Nanobody design against a Desulfobacteraceae thioesterase family protein

The target is a thioesterase family protein from Desulfobacteraceae, or possibly one domain of it, with this sequence: MPLENTPFTQSIDIRFADTDANGHVFFANYLTYFDTAFLKYLDHISCSFDWFIQNNMNFYYVEACSQYKSALTYGDEILVSVTISKFGRTSFTIAFEGKHATSGRLAATGHIVAVVVDKATEAPVEIPEAFKIATRIAHQS

The site spans two largely helical stretches of the target and their adjoining loops. One includes S46, D50, W51, Q54 and N55, and the other presents the nonpolar A130, I133, A134 and I137.

The binder is a nanobody, numbered sequentially rather than by an antibody scheme, and it starts as: QVQLVETGGGLVQPGGSLRLSCTASGFSVSKYLSTWYRQAPGKQRELVAVILKPESDANYTDSVRGRFTISRDNTKNMVYLQMNSLKPEDTAVYYCNVGSPNSWGQGTQVTVSS

At the start, CDR1 residues Y32 and L33 lie against target W51, while CDR2 covers target I133 and I137 and reaches across to S46. In CDR3, the G99 backbone hydrogen bonds to target W51 and N55. Every structure and outcome here is computed, not measured. Each trial changes binder residues in the running best, initially the starting design, and is compared with it.

Trial 1 makes Y32L and P101S, and the calculation strongly disfavors the pair. Y32 hydrogen bonds to target D50 and rests against W51 and Q54, whereas P101 in CDR3 only grazes target Q54. Leucine has neither the hydroxyl nor the ring, which may matter here, but the variant has no reliable pose to inspect.

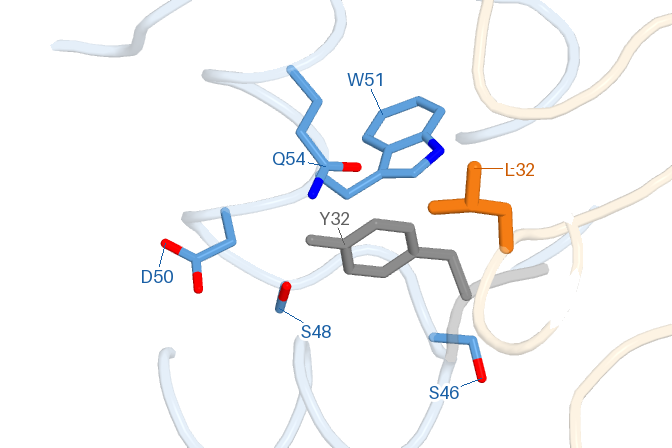
Y32L near target S46, S48, D50, W51 and Q54, with the old side chain gray, the new one orange and target residues blue. These views use one predicted model apiece and draw its polar contacts as dashes; the text follows the consensus of the predictions, so the two can differ.

Trial 2, with S28P, A58T and S100N, is disfavored. S28 in CDR1 has no lasting contact, A58 in CDR2 brushes target I137, and S100 in CDR3 brushes target Q54. These marginal contacts do not explain the result, and the variant's placement is uncertain.

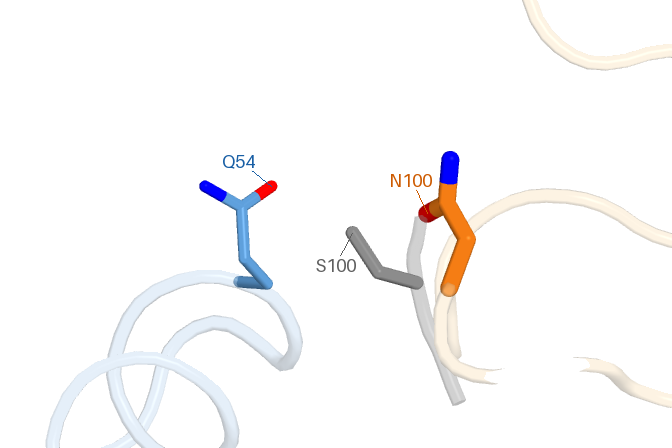
S100N beside target Q54, with the variant laid onto the earlier pose.

Trial 3 pairs Y32L with S100N and is strongly disfavored. No dependable pose emerges. As in trial 1, leucine cannot supply the tyrosine's hydrogen bond to target D50, a plausible shared cause, although neither trial tests Y32L alone.

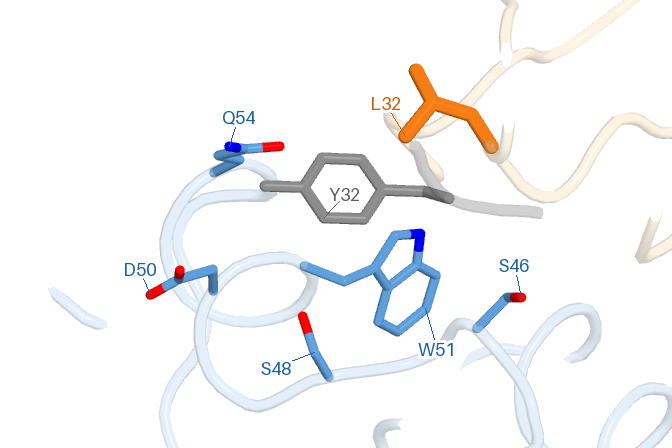
Y32L among target S46, S48, D50, W51 and Q54.

Trial 4 combines Y32H, K53R and S100D, a set the calculation strongly disfavors. Histidine is aromatic but shorter than tyrosine and may not reach target D50. K53 in CDR2 hydrogen bonds to the backbone of target D43, where arginine would keep the charge but alter the geometry. Without a trustworthy pose, these remain guesses.

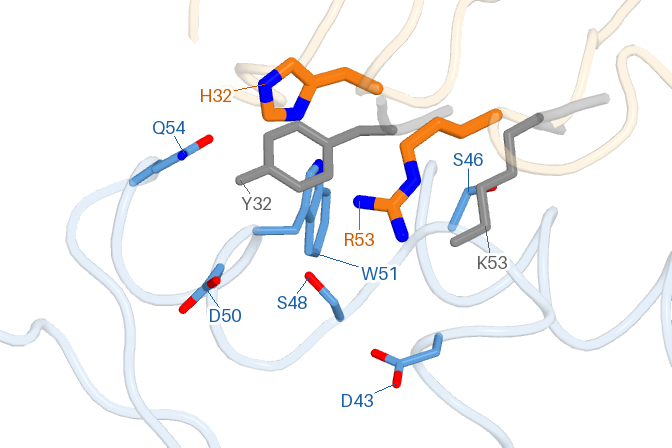
Y32H and K53R with target D43, S46, D50, W51 and Q54.

Trial 5 introduces S34M, P101S and N102P, and is strongly favored, so all three enter the running best. The old residues at 101 and 102 scarcely meet the target. Now S101 lies against target N55 and hydrogen bonds to it through the backbone, while P102 rests on target N55 and N56. The V98 backbone gains a bond to target N55 as G99 loses one, and the L33 backbone gains one to target W51. Moving the proline frees a backbone NH at 101 and may shape CDR3 to fit the asparagine. M34 makes no lasting contact, though an indirect contribution is possible.

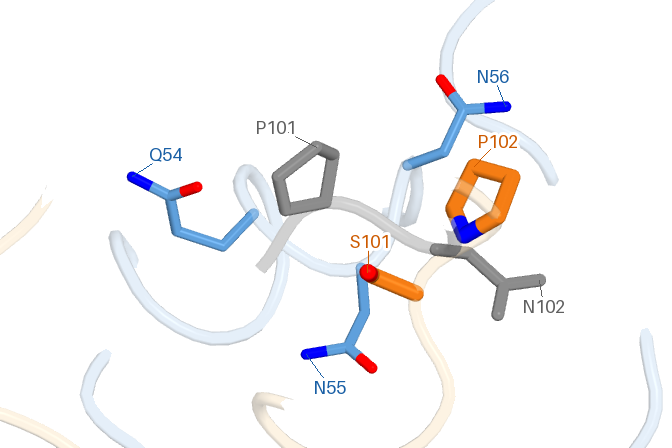
P101S and N102P near target Q54, N55 and N56, with the old binder laid onto the new pose.

In trial 6, V50W and D57L are strongly disfavored. These CDR2 positions sit against target I133 and I137, respectively. Larger hydrophobic groups might seem to suit isoleucines, yet the variant cannot be placed reliably. Tryptophan may be too bulky for the space valine fills.

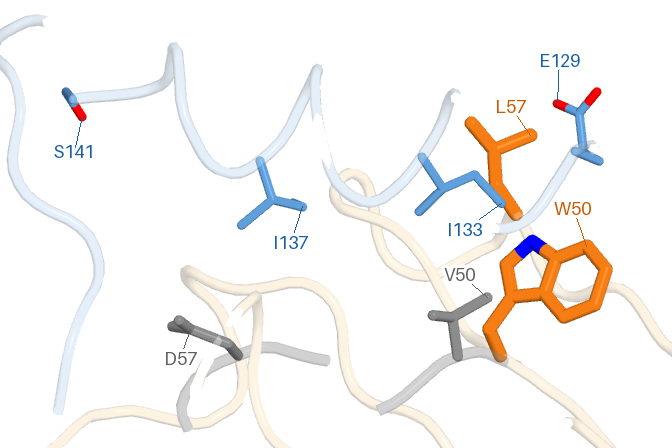
V50W and D57L with target E129, I133, I137 and S141.

Trial 7 makes L52M, K53H and D57L, and the calculation strongly disfavors it. M52 keeps leucine's contacts with target I45, A134 and I137 but loses S46, and L57 still meets target I137. H53 touches target H44 and bonds to S46, but lacks lysine's hydrogen bond to the target D43 backbone. Binder Y32 also loses target Q54. The losses may outweigh the new contacts.

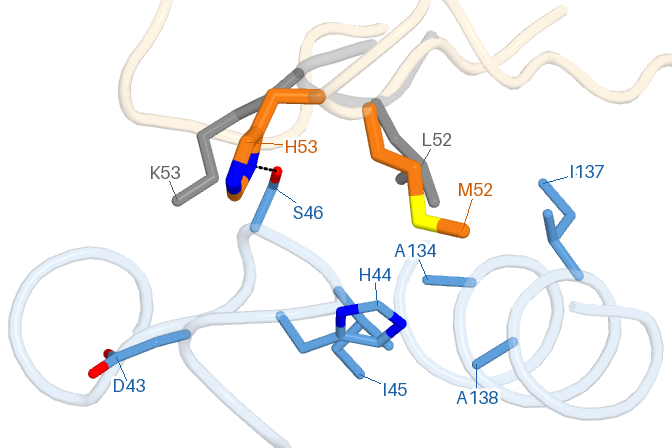
L52M and K53H near target D43, H44, I45, S46, A134 and I137.

Trial 8 brings Y32V, K53L and G99R, which together are strongly disfavored. The first two remove side chains that hydrogen bond to target D50 and D43. The third puts a long, charged residue where glycine just skims target W51 and N55, possibly crowding them. No reliable pose separates these explanations.

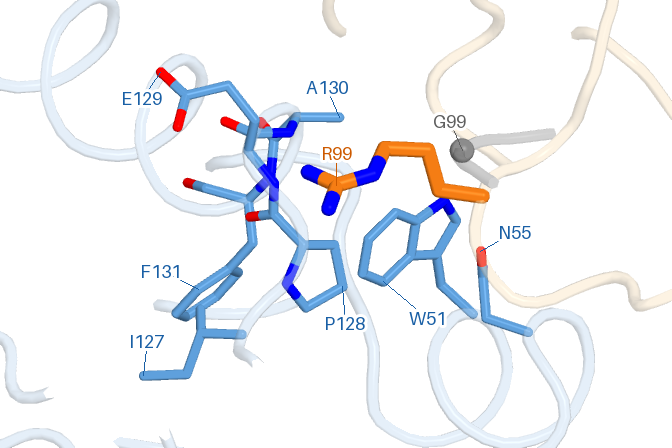
G99R laid onto the earlier pose, near target W51, N55 and I127 through F131.

Trial 9, with Y32R and N59G, is strongly disfavored by the calculation. R32 hydrogen bonds to target Q54 but gives up the tyrosine's contacts with D50 and W51. In CDR2, G59 hardly reaches target I133 and I137, which asparagine lay against. Both changes thin the packing, which probably accounts for the result.

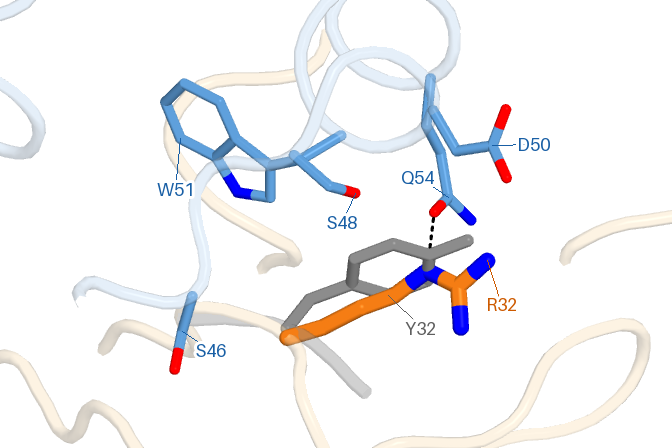
Y32R beside target S46, S48, D50, W51 and Q54.

Trial 10 makes L33N, T35S and S100T, and is strongly disfavored. L33 nestles among target S46, C47, W51 and A130, with backbone hydrogen bonds to S46 and W51. A polar asparagine likely suits this mostly nonpolar spot poorly. However, T35 lightly touches target A130 and the S100 backbone bonds to target N55, and with the new pose uncertain, either change could contribute.

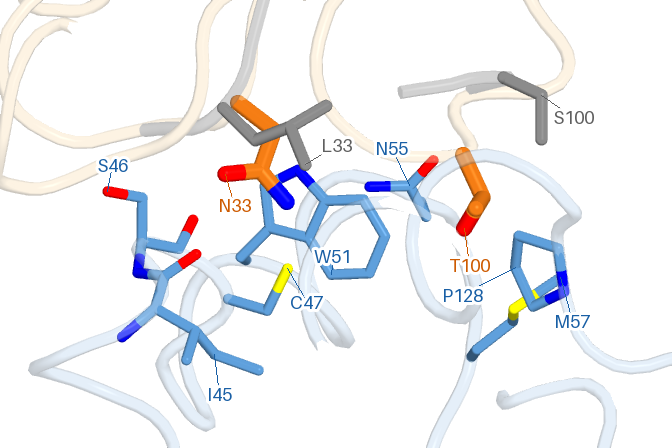
L33N and S100T laid onto the earlier pose, with target S46, C47, W51 and N55.

Trial 11 combines L52P, N59E and V98I, and the calculation is essentially indifferent, so the running best stays. P52 loses most of leucine's packing, and E59 keeps target I137 but not I133. In CDR3, I98 retains the backbone bond to target N55 and adds contact with Q54, while binder S101 gains a bond to the target Q54 backbone. Gains in one loop may offset losses in the other.

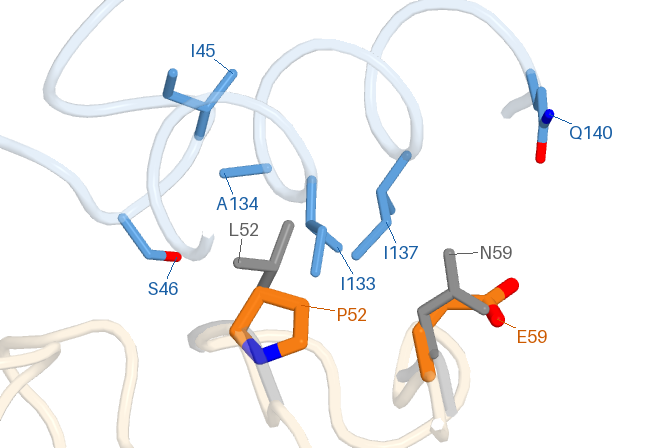
L52P and N59E with target I45, S46, I133, A134 and I137.

In trial 12, G99S and S101Q are strongly disfavored. G99 lies close to target W51 and N55, and S101 sits against N55 with a backbone bond to it. Both replacements are larger and may disturb the turn of CDR3, though there is no dependable pose to confirm this.

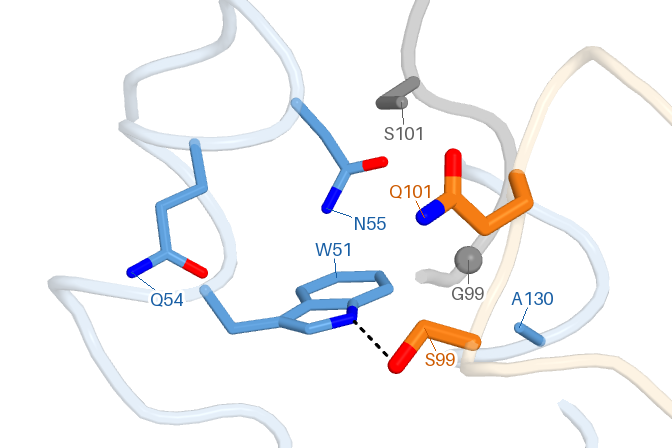
G99S and S101Q near target W51, Q54, N55 and A130.

Trial 13 makes S28P and Y32L, and the calculation favors the pair, which joins the running best. L32 keeps only the contact with target W51, and position 28 still has no lasting contact. Elsewhere, binder F27 now meets target Q54, the V98 backbone bonds to target W51, and S101 bonds to the target Q54 backbone, although K53 loses its packing against target S46. Both changes appeared earlier in disfavored sets. The remodelled CDR3 may make the bond to target D50 dispensable, or P28 may reposition CDR1 to suit leucine.

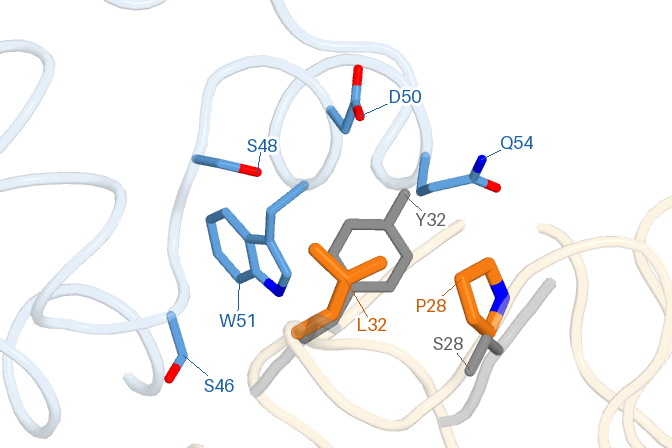
Y32L and S28P with target S46, S48, D50, W51 and Q54.

Trial 14, with P54D and A58T in CDR2, is favored, and both changes are carried forward. Binder P54 has no steady partner, whereas D54 lies against target H139 and hydrogen bonds to it, a natural pairing of carboxylate and histidine. T58, like alanine, only brushes target I137. Binder L52 gains target A138 and K53 regains its packing against S46, while V98 loses its bond to target N55. The histidine contact is the most visible explanation, but P54D is not tested alone.

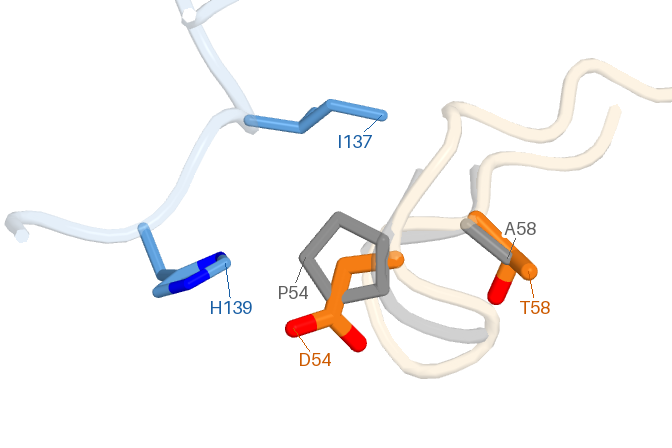
P54D and A58T beside target I137 and H139.

Trial 15 introduces L33I, L52I and G99Y, and is strongly disfavored. Both leucines bridge the two stretches of the site, L33 from target S46 to A130 and L52 from target S46 to A134, I137 and A138. Isoleucine branches closer to the backbone and may fit less well, while tyrosine adds considerable bulk at 99. The pose is too uncertain to apportion blame.

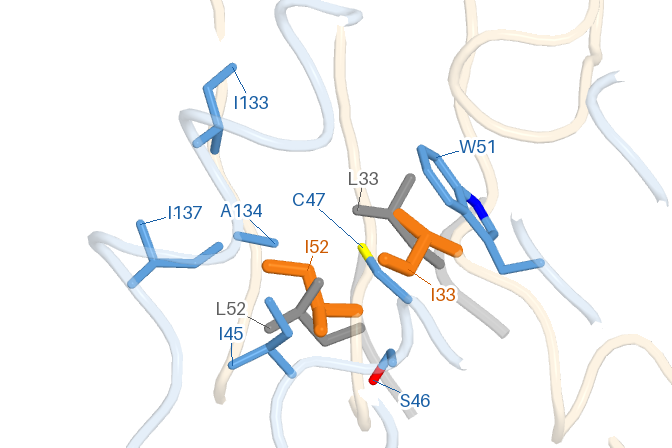
L52I and L33I laid onto the earlier pose, near target S46, C47, W51, A134 and I137.

Trial 16 pairs G99Y with P102L, and the calculation strongly disfavors it. Y99 lies against target W51 and Q54, but L102 loses proline's contact with target N56. CDR3 gains two hydrogen bonds to the target backbone while CDR1 loosens: F27 leaves target Q54, L32 leaves target W51, and L33 loses its backbone bond with target S46. Tyrosine appears to compete with CDR1 for the same surface.

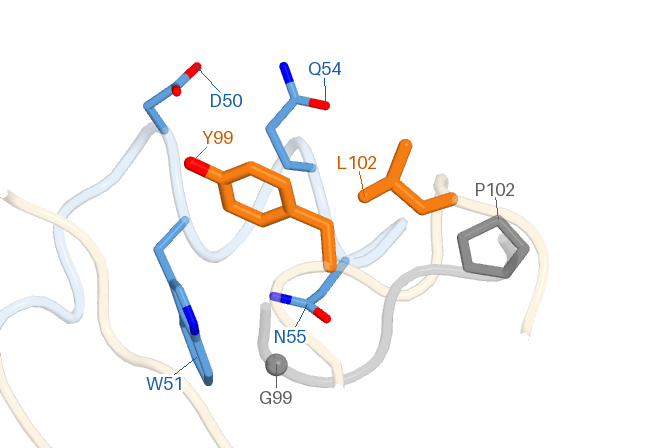
G99Y and P102L near target D50, W51, Q54 and N55, with the old binder laid onto the new pose.

The best design overall comes from trial 14 and carries S28P, Y32L, S34M, P54D, A58T, P101S and N102P. The calculation strongly favors it over the start and models its interface with confidence. Its sequence is: QVQLVETGGGLVQPGGSLRLSCTASGFPVSKLLMTWYRQAPGKQRELVAVILKDESDTNYTDSVRGRFTISRDNTKNMVYLQMNSLKPEDTAVYYCNVGSSPSWGQGTQVTVSS

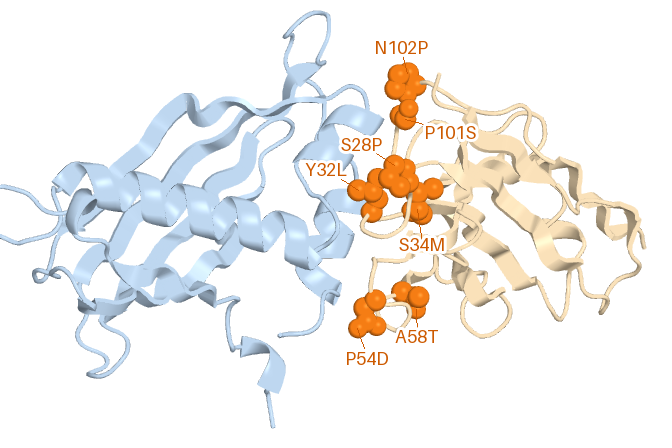
The final complex, with the target pale blue, the binder pale orange and the side chains that differ from the start as orange spheres.

Against this target, the predictions favor a nonpolar center edged by hydrogen bonds. Binder L33 sits among target S46, C47, W51 and A130, while binder V50, L52 and N59 cover the face bearing target I133 and I137. At the edges, the favored design has lysine at 53 reaching the target D43 backbone, and aspartates at 54 and 57 bonding to target H139. In CDR3, it has glycine at 99, serines at 100 and 101 whose backbones bond to target N55, and proline at 102 against target N56. Position 32 does best with a side chain that covers target W51, either tyrosine or, alongside P28 and the remodelled CDR3, leucine.

The predictions disfavor sets that replace binder L33, K53 or G99, put tryptophan at 50 or leucine at 57, or strip packing from 32 and 59 together. Because every trial bundles changes, these preferences are inferences, and a change disfavored in one setting can be favored in another.